# Side-chain replacements in a nanobody against RsfS

The target was the bacterial ribosomal silencing factor RsfS: MKDPLLVCESALEDMKAQDVKVISLKDRGTYTDNLIVATGTSSTHVQSIADRIVEYLTKSGHIVDSIEGTPNNQWVIVDAGDVVVHVFQEEQRKLYNIEKLYVHDFDFDDDEKDAQGNLNAS

Starting nanobody, numbered sequentially along its chain: QVQLVETGGGLVQPGGSLRLSCTASGFTLTLMPRTWYRQAPGKQRELVAVIIPVPPAINYTDSVRGRFTISRDNTKNMVYLQMNSLKPEDTAVYYCNVGNIDSWGQGTQVTVSS

Structure prediction before any mutation:
């Protein structure tokens, strides 16, 4: 069974999704190992990207737990458990700015670098 | 336009409890992350709690872990912060946010004083 991250990345590449970012969540207390954020250029493109991700995951033997955001397609989420993919139109991606909630490691001490300046080293 | 309204703050004694509510309007998806931030006088705004519907996750700053609980009610488009065992250092204006946008409500004042 192929790695679901690699399956999703293949679908994203084939559909020409833009600005694809992969965020590892392994040490964040979630059941999901990887989050993918990507941009589609239109409602139709976002739908096509999401459909291709579901197709490739299913054909590779992975279960897709849920899909939300269709048919509006401003922001579509494909939840496959170990991997979750968020596909936005550009405007919504900039507006909601969700990837900062994951990449920043939620440094709740008040500032992003005040503790150590190191990521999870101590 | 996303509009954010925080309610439920007040004056409480140390050890007391408050439940904050947040109404967010102008969005249509139930899947956006919801956050609570706070800003004490003379300090920067800090993240307190986040609830993420997909992937399912909840996180808290260490100083409130075990005392505060974030939750949501999708049918009412509400997010809550239950604050128990309040301490004077929890005194701040509390703000909610959705998705982490750079647009804020008025906030709700929480004051913990004996």
């Amino acid at each position: 069974m192929k790695d679901p991250l690699l399956v999703c990345e293949s679908a994203l590449e084939d559909m020409k999704a833009q600005d694809v970012k992969v965020i590892s969540l392994k040490d964040r207390g979630t059941y999901t190992d990887n989050l993918i954020v990507a941009t589609g250029t239109s409602s139709t493109h976002v739908q096509s990207i999401a459909d291709r991700i579901v197709e490739y995951l299913t054909k590779s033997g992975h279960i897709v737990d849920s899909i939300e955001g269709t048919p509006n397609n401003q922001w579509v989420i494909v939840d496959a458990g170990d991997v979750v993919v968020h596909v936005f139109q550009e405007e919504q991606r900039k507006l909601y700015n969700i990837e900062k909630l994951y990449v920043h490691d939620f440094d709740f001490d008040d500032d992003e670098k005040d503790a150590q300046g190191n990521l999870n080293a101590s | 336009q996303v509009q954010l309204v925080e309610t439920g703050g007040g004056l409480v004694q140390p050890g007391g409890s408050l439940r904050l509510s947040c109404t967010a309007s102008g969005f249509t998806l139930t899947l956006m992350p919801r956050t609570w931030y706070r800003q004490a006088p003379g300090k920067q705004r800090e993240l307190v709690a986040v609830i993420i519907p997909v992937p399912p996750a909840i996180n808290y700053t260490d100083s409130v872990r075990g005392r505060f609980t974030i939750s949501r009610d999708n049918t009412k488009n509400m997010v809550y912060l239950q604050m128990n065992s309040l301490k004077p250092e929890d005194t701040a204006v509390y703000y909610c946010n959705v998705g982490n946008i750079d647009s804020w409500g008025q906030g709700t004042q929480v004051t913990v004083s004996s």

Nothing was measured: every structure and every effect on binding was predicted by a model.

## The CDR loops and target residues 95–102

The first round tried V50P/G99S, which made the nanobody a poorer predicted binder than the starting template. CDR2's V50 had made no steady contact, while CDR3's G99 had grazed target Y96, N97 and I98. The variant had no reliable pose, so its contacts could not explain the loss.

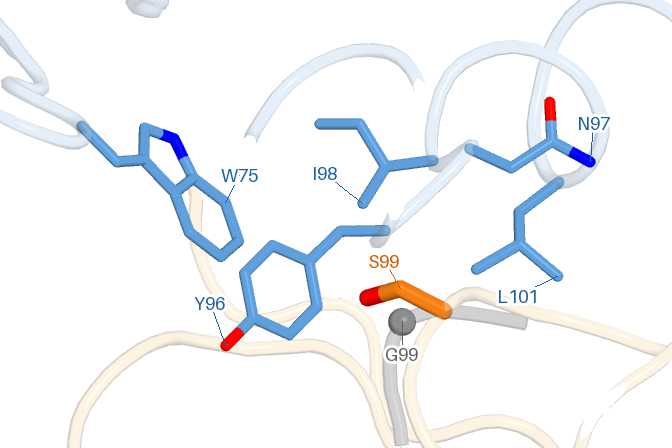
G99S overlaid on the earlier pose near target Y96, N97 and I98, with the old side chain gray, the new one orange and target residues blue. Here and below, any dashes link polar atoms that lie close in one sampled model; some don't hold up in repeat predictions, and the text doesn't count them.

With T30S/A57L/I101S, predicted affinity was much higher than the template's. The pose shifted, and CDR1's S30 hydrogen-bonded to target E68, which the threonine had only brushed. CDR2's L57 reached target T30, where alanine had found no steady partner. CDR3's S101 kept isoleucine's contacts with target L95 and Y96. Either new contact could have helped, and all three replacements entered the template.

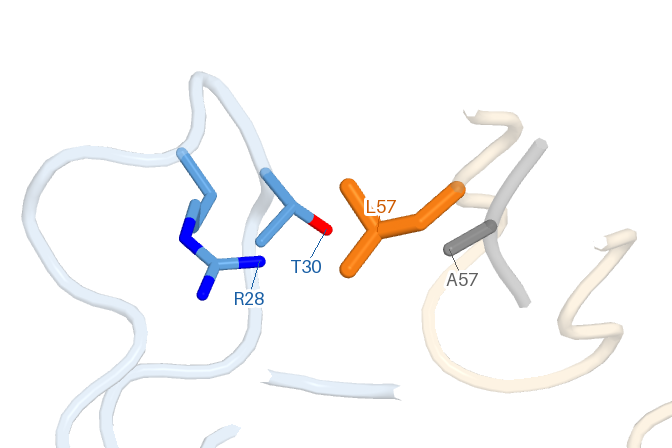
A57L beside target R28 and T30.

The model said that S30A/N100D strengthened the interface. Binder A30 lost the side-chain hydrogen bond to target E68 but kept the backbone one, suggesting that the hydroxyl was dispensable. CDR3's D100 retained asparagine's backbone bond with target Y96, hydrogen-bonded to N97 and formed a salt bridge with K100, a plausible source of the gain. This variant became the template.

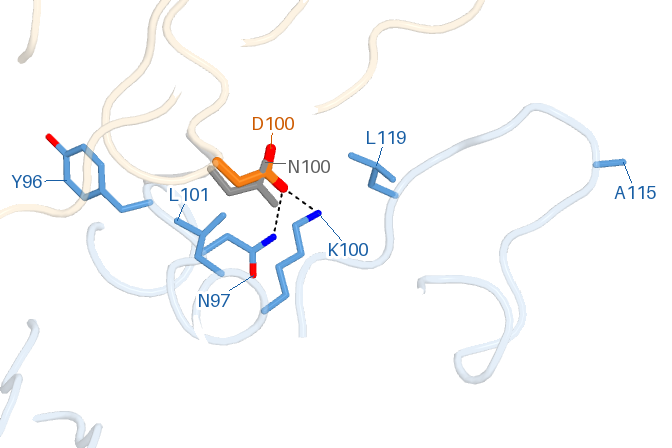
N100D with target Y96, N97, K100 and L101.

The binder with I52F/S101V was a much weaker predicted hit, so the template stayed. It docked differently: CDR2 residue 52 left target Y102 for H86, I98 and F106, and binder V101 added target Q92 to serine's contacts. The phenyl ring may have been too bulky for isoleucine's place.

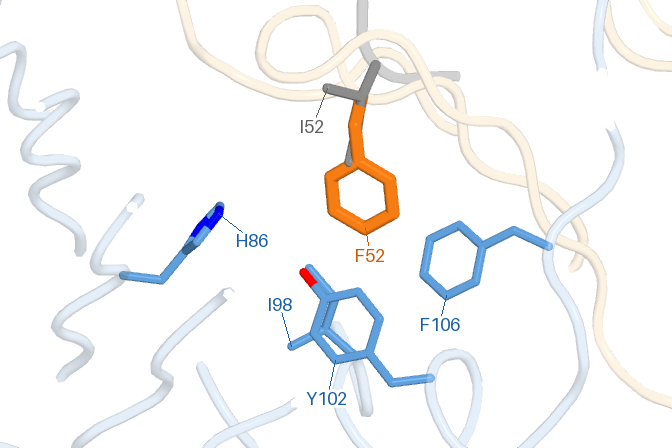
I52F with target H86, I98, Y102 and F106, the old binder overlaid on the new pose.

## CDR1 and the strands around target E68 and W75

Our model estimated that L31F/V50T/G99R greatly diminished binding, and the set was dropped. In a different pose, binder F31 spread over target G69, T70 and W75 but lacked leucine's backbone bond to E68. The more polar binder T50 lost target L101, and binder R99 found no steady partner. A broader footprint at one position did not mean a better design.

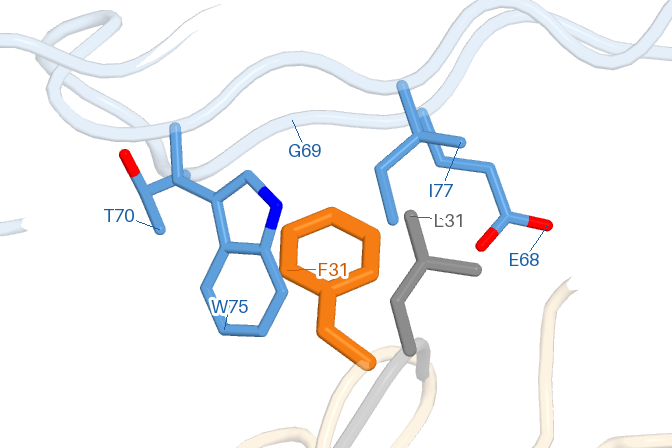
L31F with target E68, G69, T70, W75 and I77, the old binder overlaid on the new pose.

Relative to the template, L29R/T35S/I52M made a far poorer predicted binder and was discarded. Binder L29 had lain against target E68, G69, W75 and I77, whereas arginine only hydrogen-bonded to the W75 backbone. Binder S35 lost target L101, while M52 gained it. The shifted pose also broke the backbone bonds from binder A30 and L31 to target E68, perhaps the costliest change.

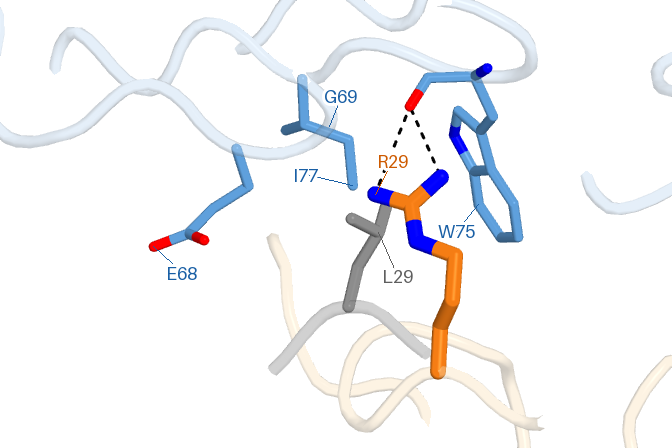
L29R with target E68, G69, W75 and I77.

For M32A/D100L, computed affinity was much higher, and both replacements joined the template. Binder A32 still touched target W75. Binder L100 gave up the salt bridge but kept the backbone bond with target Y96 and nestled against N97, K100, L101 and D111. As the pose shifted, binder L47 and V50 reached target F108, and binder I52 reached target L101, although some other contacts lapsed. Nonpolar packing may have outweighed an exposed charge pair, but neither replacement was tried alone.

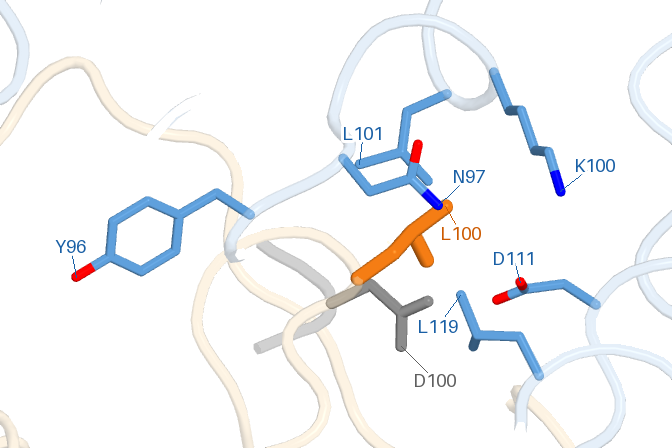
D100L with target Y96, N97, K100, L101 and D111.

According to the model, L29I/D102G weakened the interface, so the template stood. Binder I29 kept target W75 and I77 but exchanged E68 for G69, perhaps because isoleucine branches closer to the backbone. CDR3 residue 102 lost only a glancing contact with target K113, though glycine could also have loosened the loop.

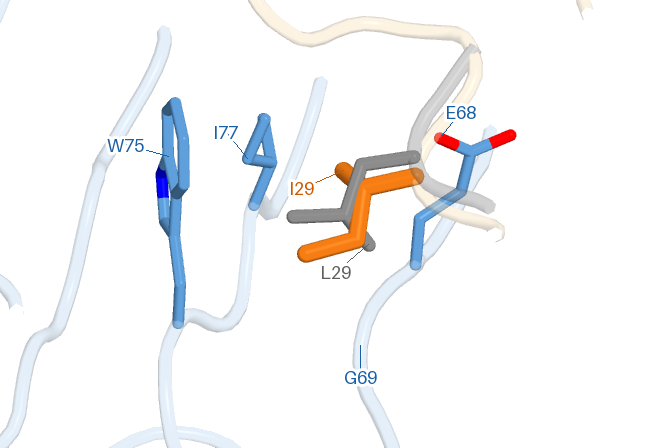
L29I with target E68, G69, W75 and I77.

## CDR2 and CDR3 against their target surfaces

The L29R/P55I binder was predicted to be a far weaker hit and was set aside. It adopted a different pose, in which binder R29 formed a salt bridge with target E68 but left W75 and I77. Binder P55 had fitted against target L25, T30, Y31 and T32, whereas isoleucine only skimmed that region. Proline's rigid ring probably helped shape CDR2.

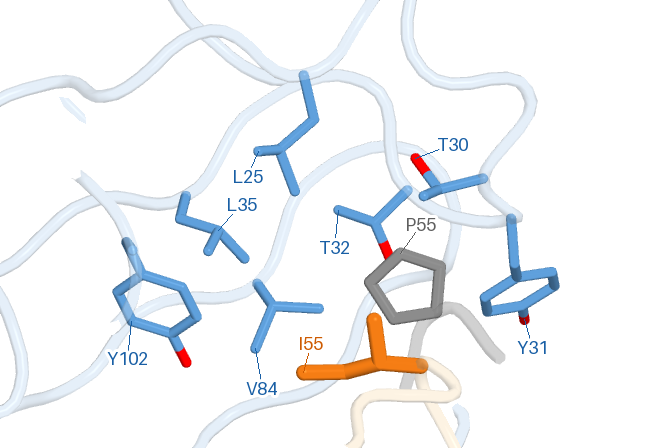
P55I with target L25, T30, Y31, T32 and V84.

The model estimated that V54I/P56I/L100G sharply reduced binding, leaving the template unchanged. In a shifted pose, binder I54 touched more of the target's strands, and I56 traded packing on target Y31 for a backbone bond to target T30. Binder G100 kept the backbone bond with target Y96 but none of leucine's packing, suggesting that this bond alone was not enough.

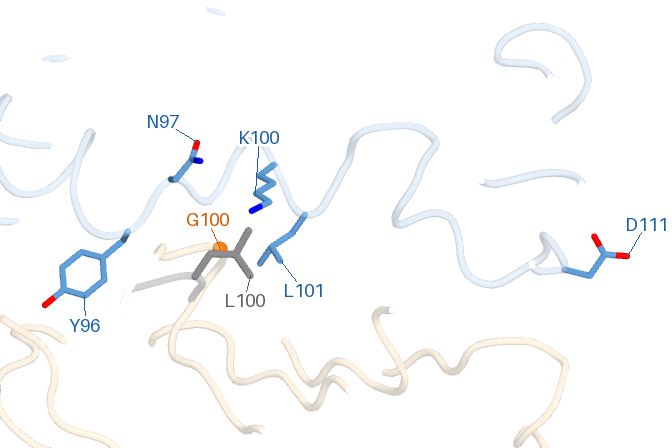
L100G with target Y96, N97, K100, L101 and D111.

Compared with the template, V98M/L100F gave a much poorer predicted binder and was not kept. Binder M98 lost valine's hold on target W75 and Y96. Binder F100 touched only target Y96, without the backbone bond, and the shifted pose separated binder L47 and V50 from target F108. These larger side chains may not have fitted.

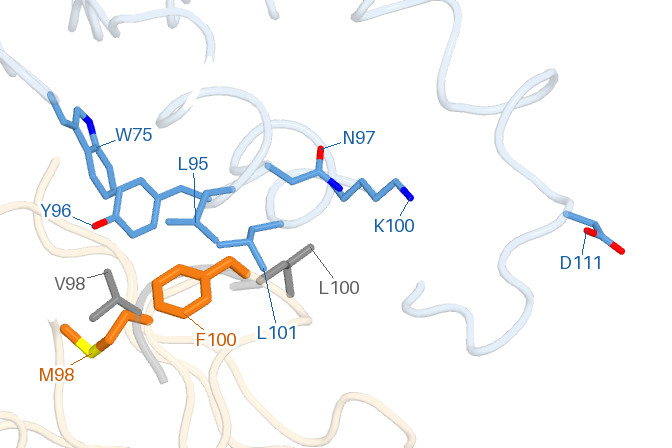
V98M/L100F with target W75, Y96, N97, K100 and L101.

With P56N/V98I, predicted affinity was about the same, and the template was retained. Binder I98 met target W75 and Y96 just as valine had, consistent with their similar branched shapes. Binder N56 only brushed target Y31, so proline's closer contact there appeared to matter little.

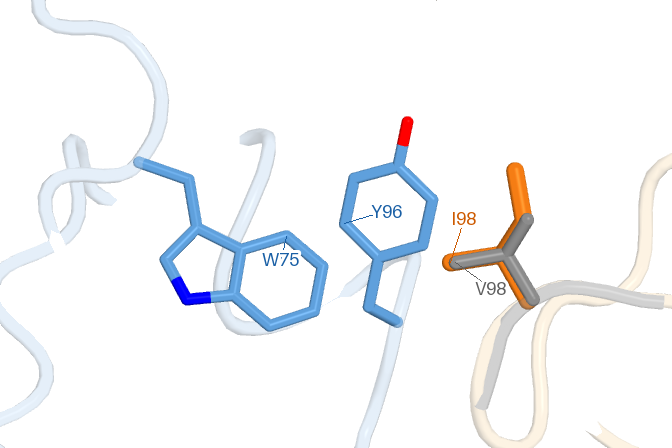
V98I with target W75 and Y96.

## CDR1 and CDR3 around target W75 and Y96

The model indicated that L29Y/A30V greatly weakened the interface, and the pair was dropped. Binder Y29 kept target W75 and reached Y96 but left E68 and I77. Neither binder V30 nor L31 made its backbone bond to target E68 in the shifted pose. The added bulk may have pushed CDR1 off that strand.

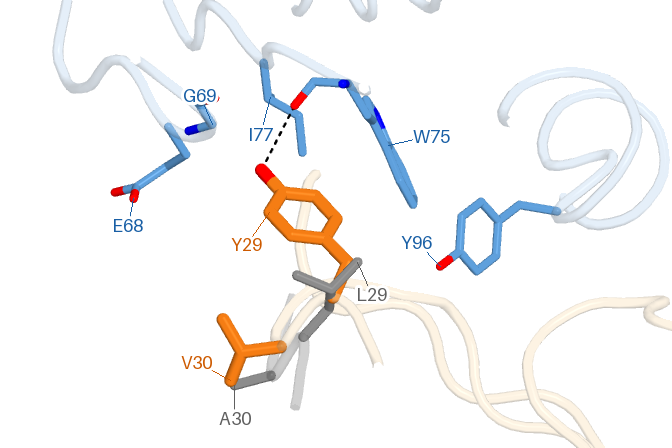
L29Y/A30V with target E68, W75, I77 and Y96, the old binder overlaid on the new pose.

The binder carrying F27Y/S101Y was a much weaker computed hit, so the template remained. CDR1's F27 had rested on target W75 and Y96, but tyrosine made no steady contact. In a different pose, binder Y101 left target Y96 for G69 and N72, hydrogen-bonding to the G69 backbone. Either the added hydroxyl at 27 or the large ring at 101 could have been responsible.

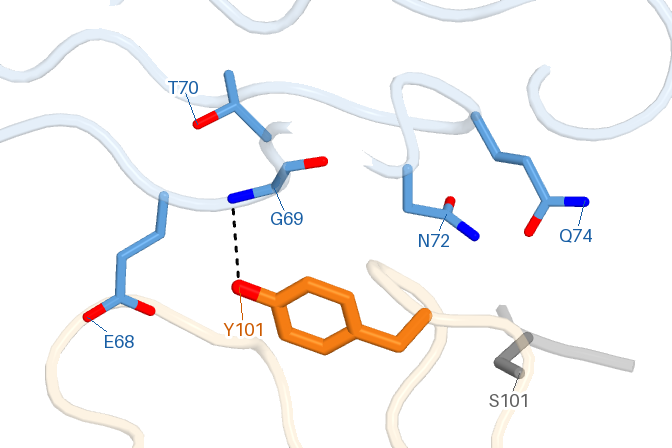
S101Y with target G69 and N72, the old binder overlaid on the new pose.

Our model estimated that T35S/G99R/L100V substantially diminished binding, and none was carried forward. Binder R99 reached target L95 and Y96, but binder S35 and V100 had no steady partners. The pose shifted, and CDR1 lost contacts with target E68 and W75. Arginine may have crowded the spot where glycine had let CDR3 lie close.

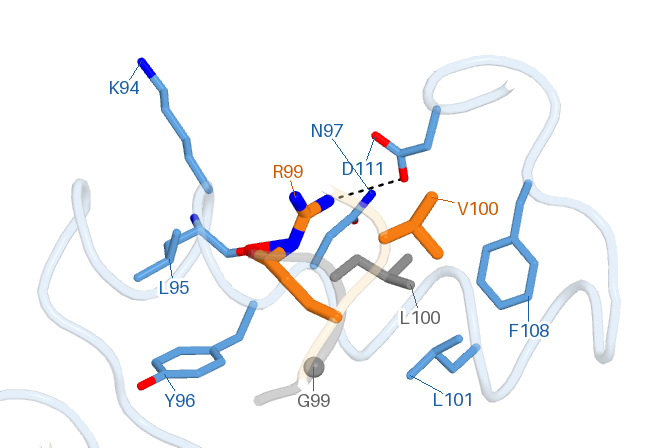
G99R/L100V with target L95, Y96, N97, L101 and D111.

Relative to the template, L31H/P33L made a far poorer predicted binder and was discarded. Binder H31 lost leucine's contacts with target E68 and I77, including the backbone bond. Binder P33 had sat among target W75, I98, L101 and Y102, but in the shifted pose leucine touched only W75. Proline's compact ring probably suited that hydrophobic patch.

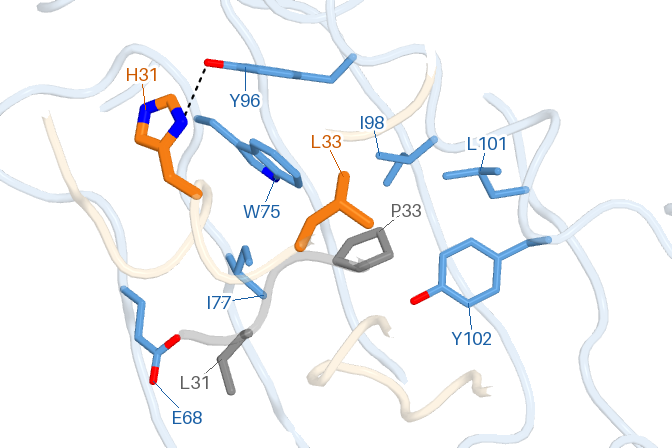
L31H/P33L with target E68, W75, I77, I98, L101 and Y102.

## The whole interface

The best design came from the seventh round and carried T30A/M32A/A57L/N100L/I101S. It was predicted to bind far better than the start, with a confidently modelled interface.

Final sequence: QVQLVETGGGLVQPGGSLRLSCTASGFTLALAPRTWYRQAPGKQRELVAVIIPVPPLINYTDSVRGRFTISRDNTKNMVYLQMNSLKPEDTAVYYCNVGLSDSWGQGTQVTVSS

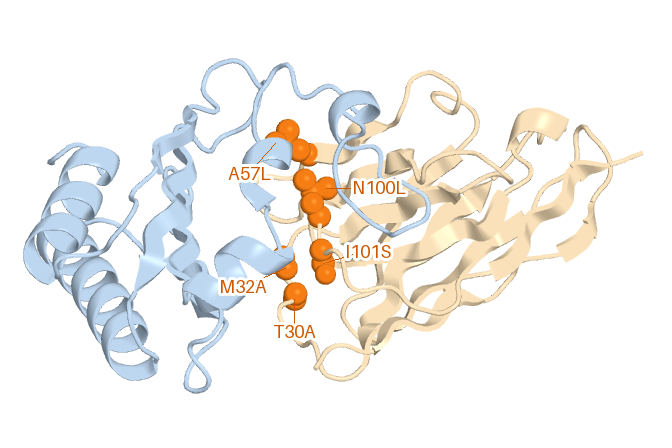
The final complex, with the target pale blue, the binder pale orange and side chains differing from the start as orange spheres.

Because replacements were always combined, preferences at single positions remained inferences. The predictions favored a nonpolar CDR1, with F27, L29, L31 and P33 covering the target surface around W75, I77, Y96 and L101. They favored small residues at binder positions 30 and 32, and backbone hydrogen bonds from 30 and 31 to target E68.

In CDR3, they favored valine or isoleucine at 98 against target W75 and Y96, glycine at 99 and serine at 101. Leucine at 100 combined side-chain packing with a backbone bond to target Y96. In CDR2, they favored V50 and I52 on target L101, P55 against target Y31 and T32, and leucine at 57, which finally lay on target R28. Framework L47 covered target F106 and F108.

The predictions disfavored variants with arginine at binder 29 or 99, new aromatic rings at 29, 31, 52, 100 or 101, or loss of proline at 33 or 55. Above all, they disfavored gaining a new contact at the cost of the hold on target E68, W75 and Y96.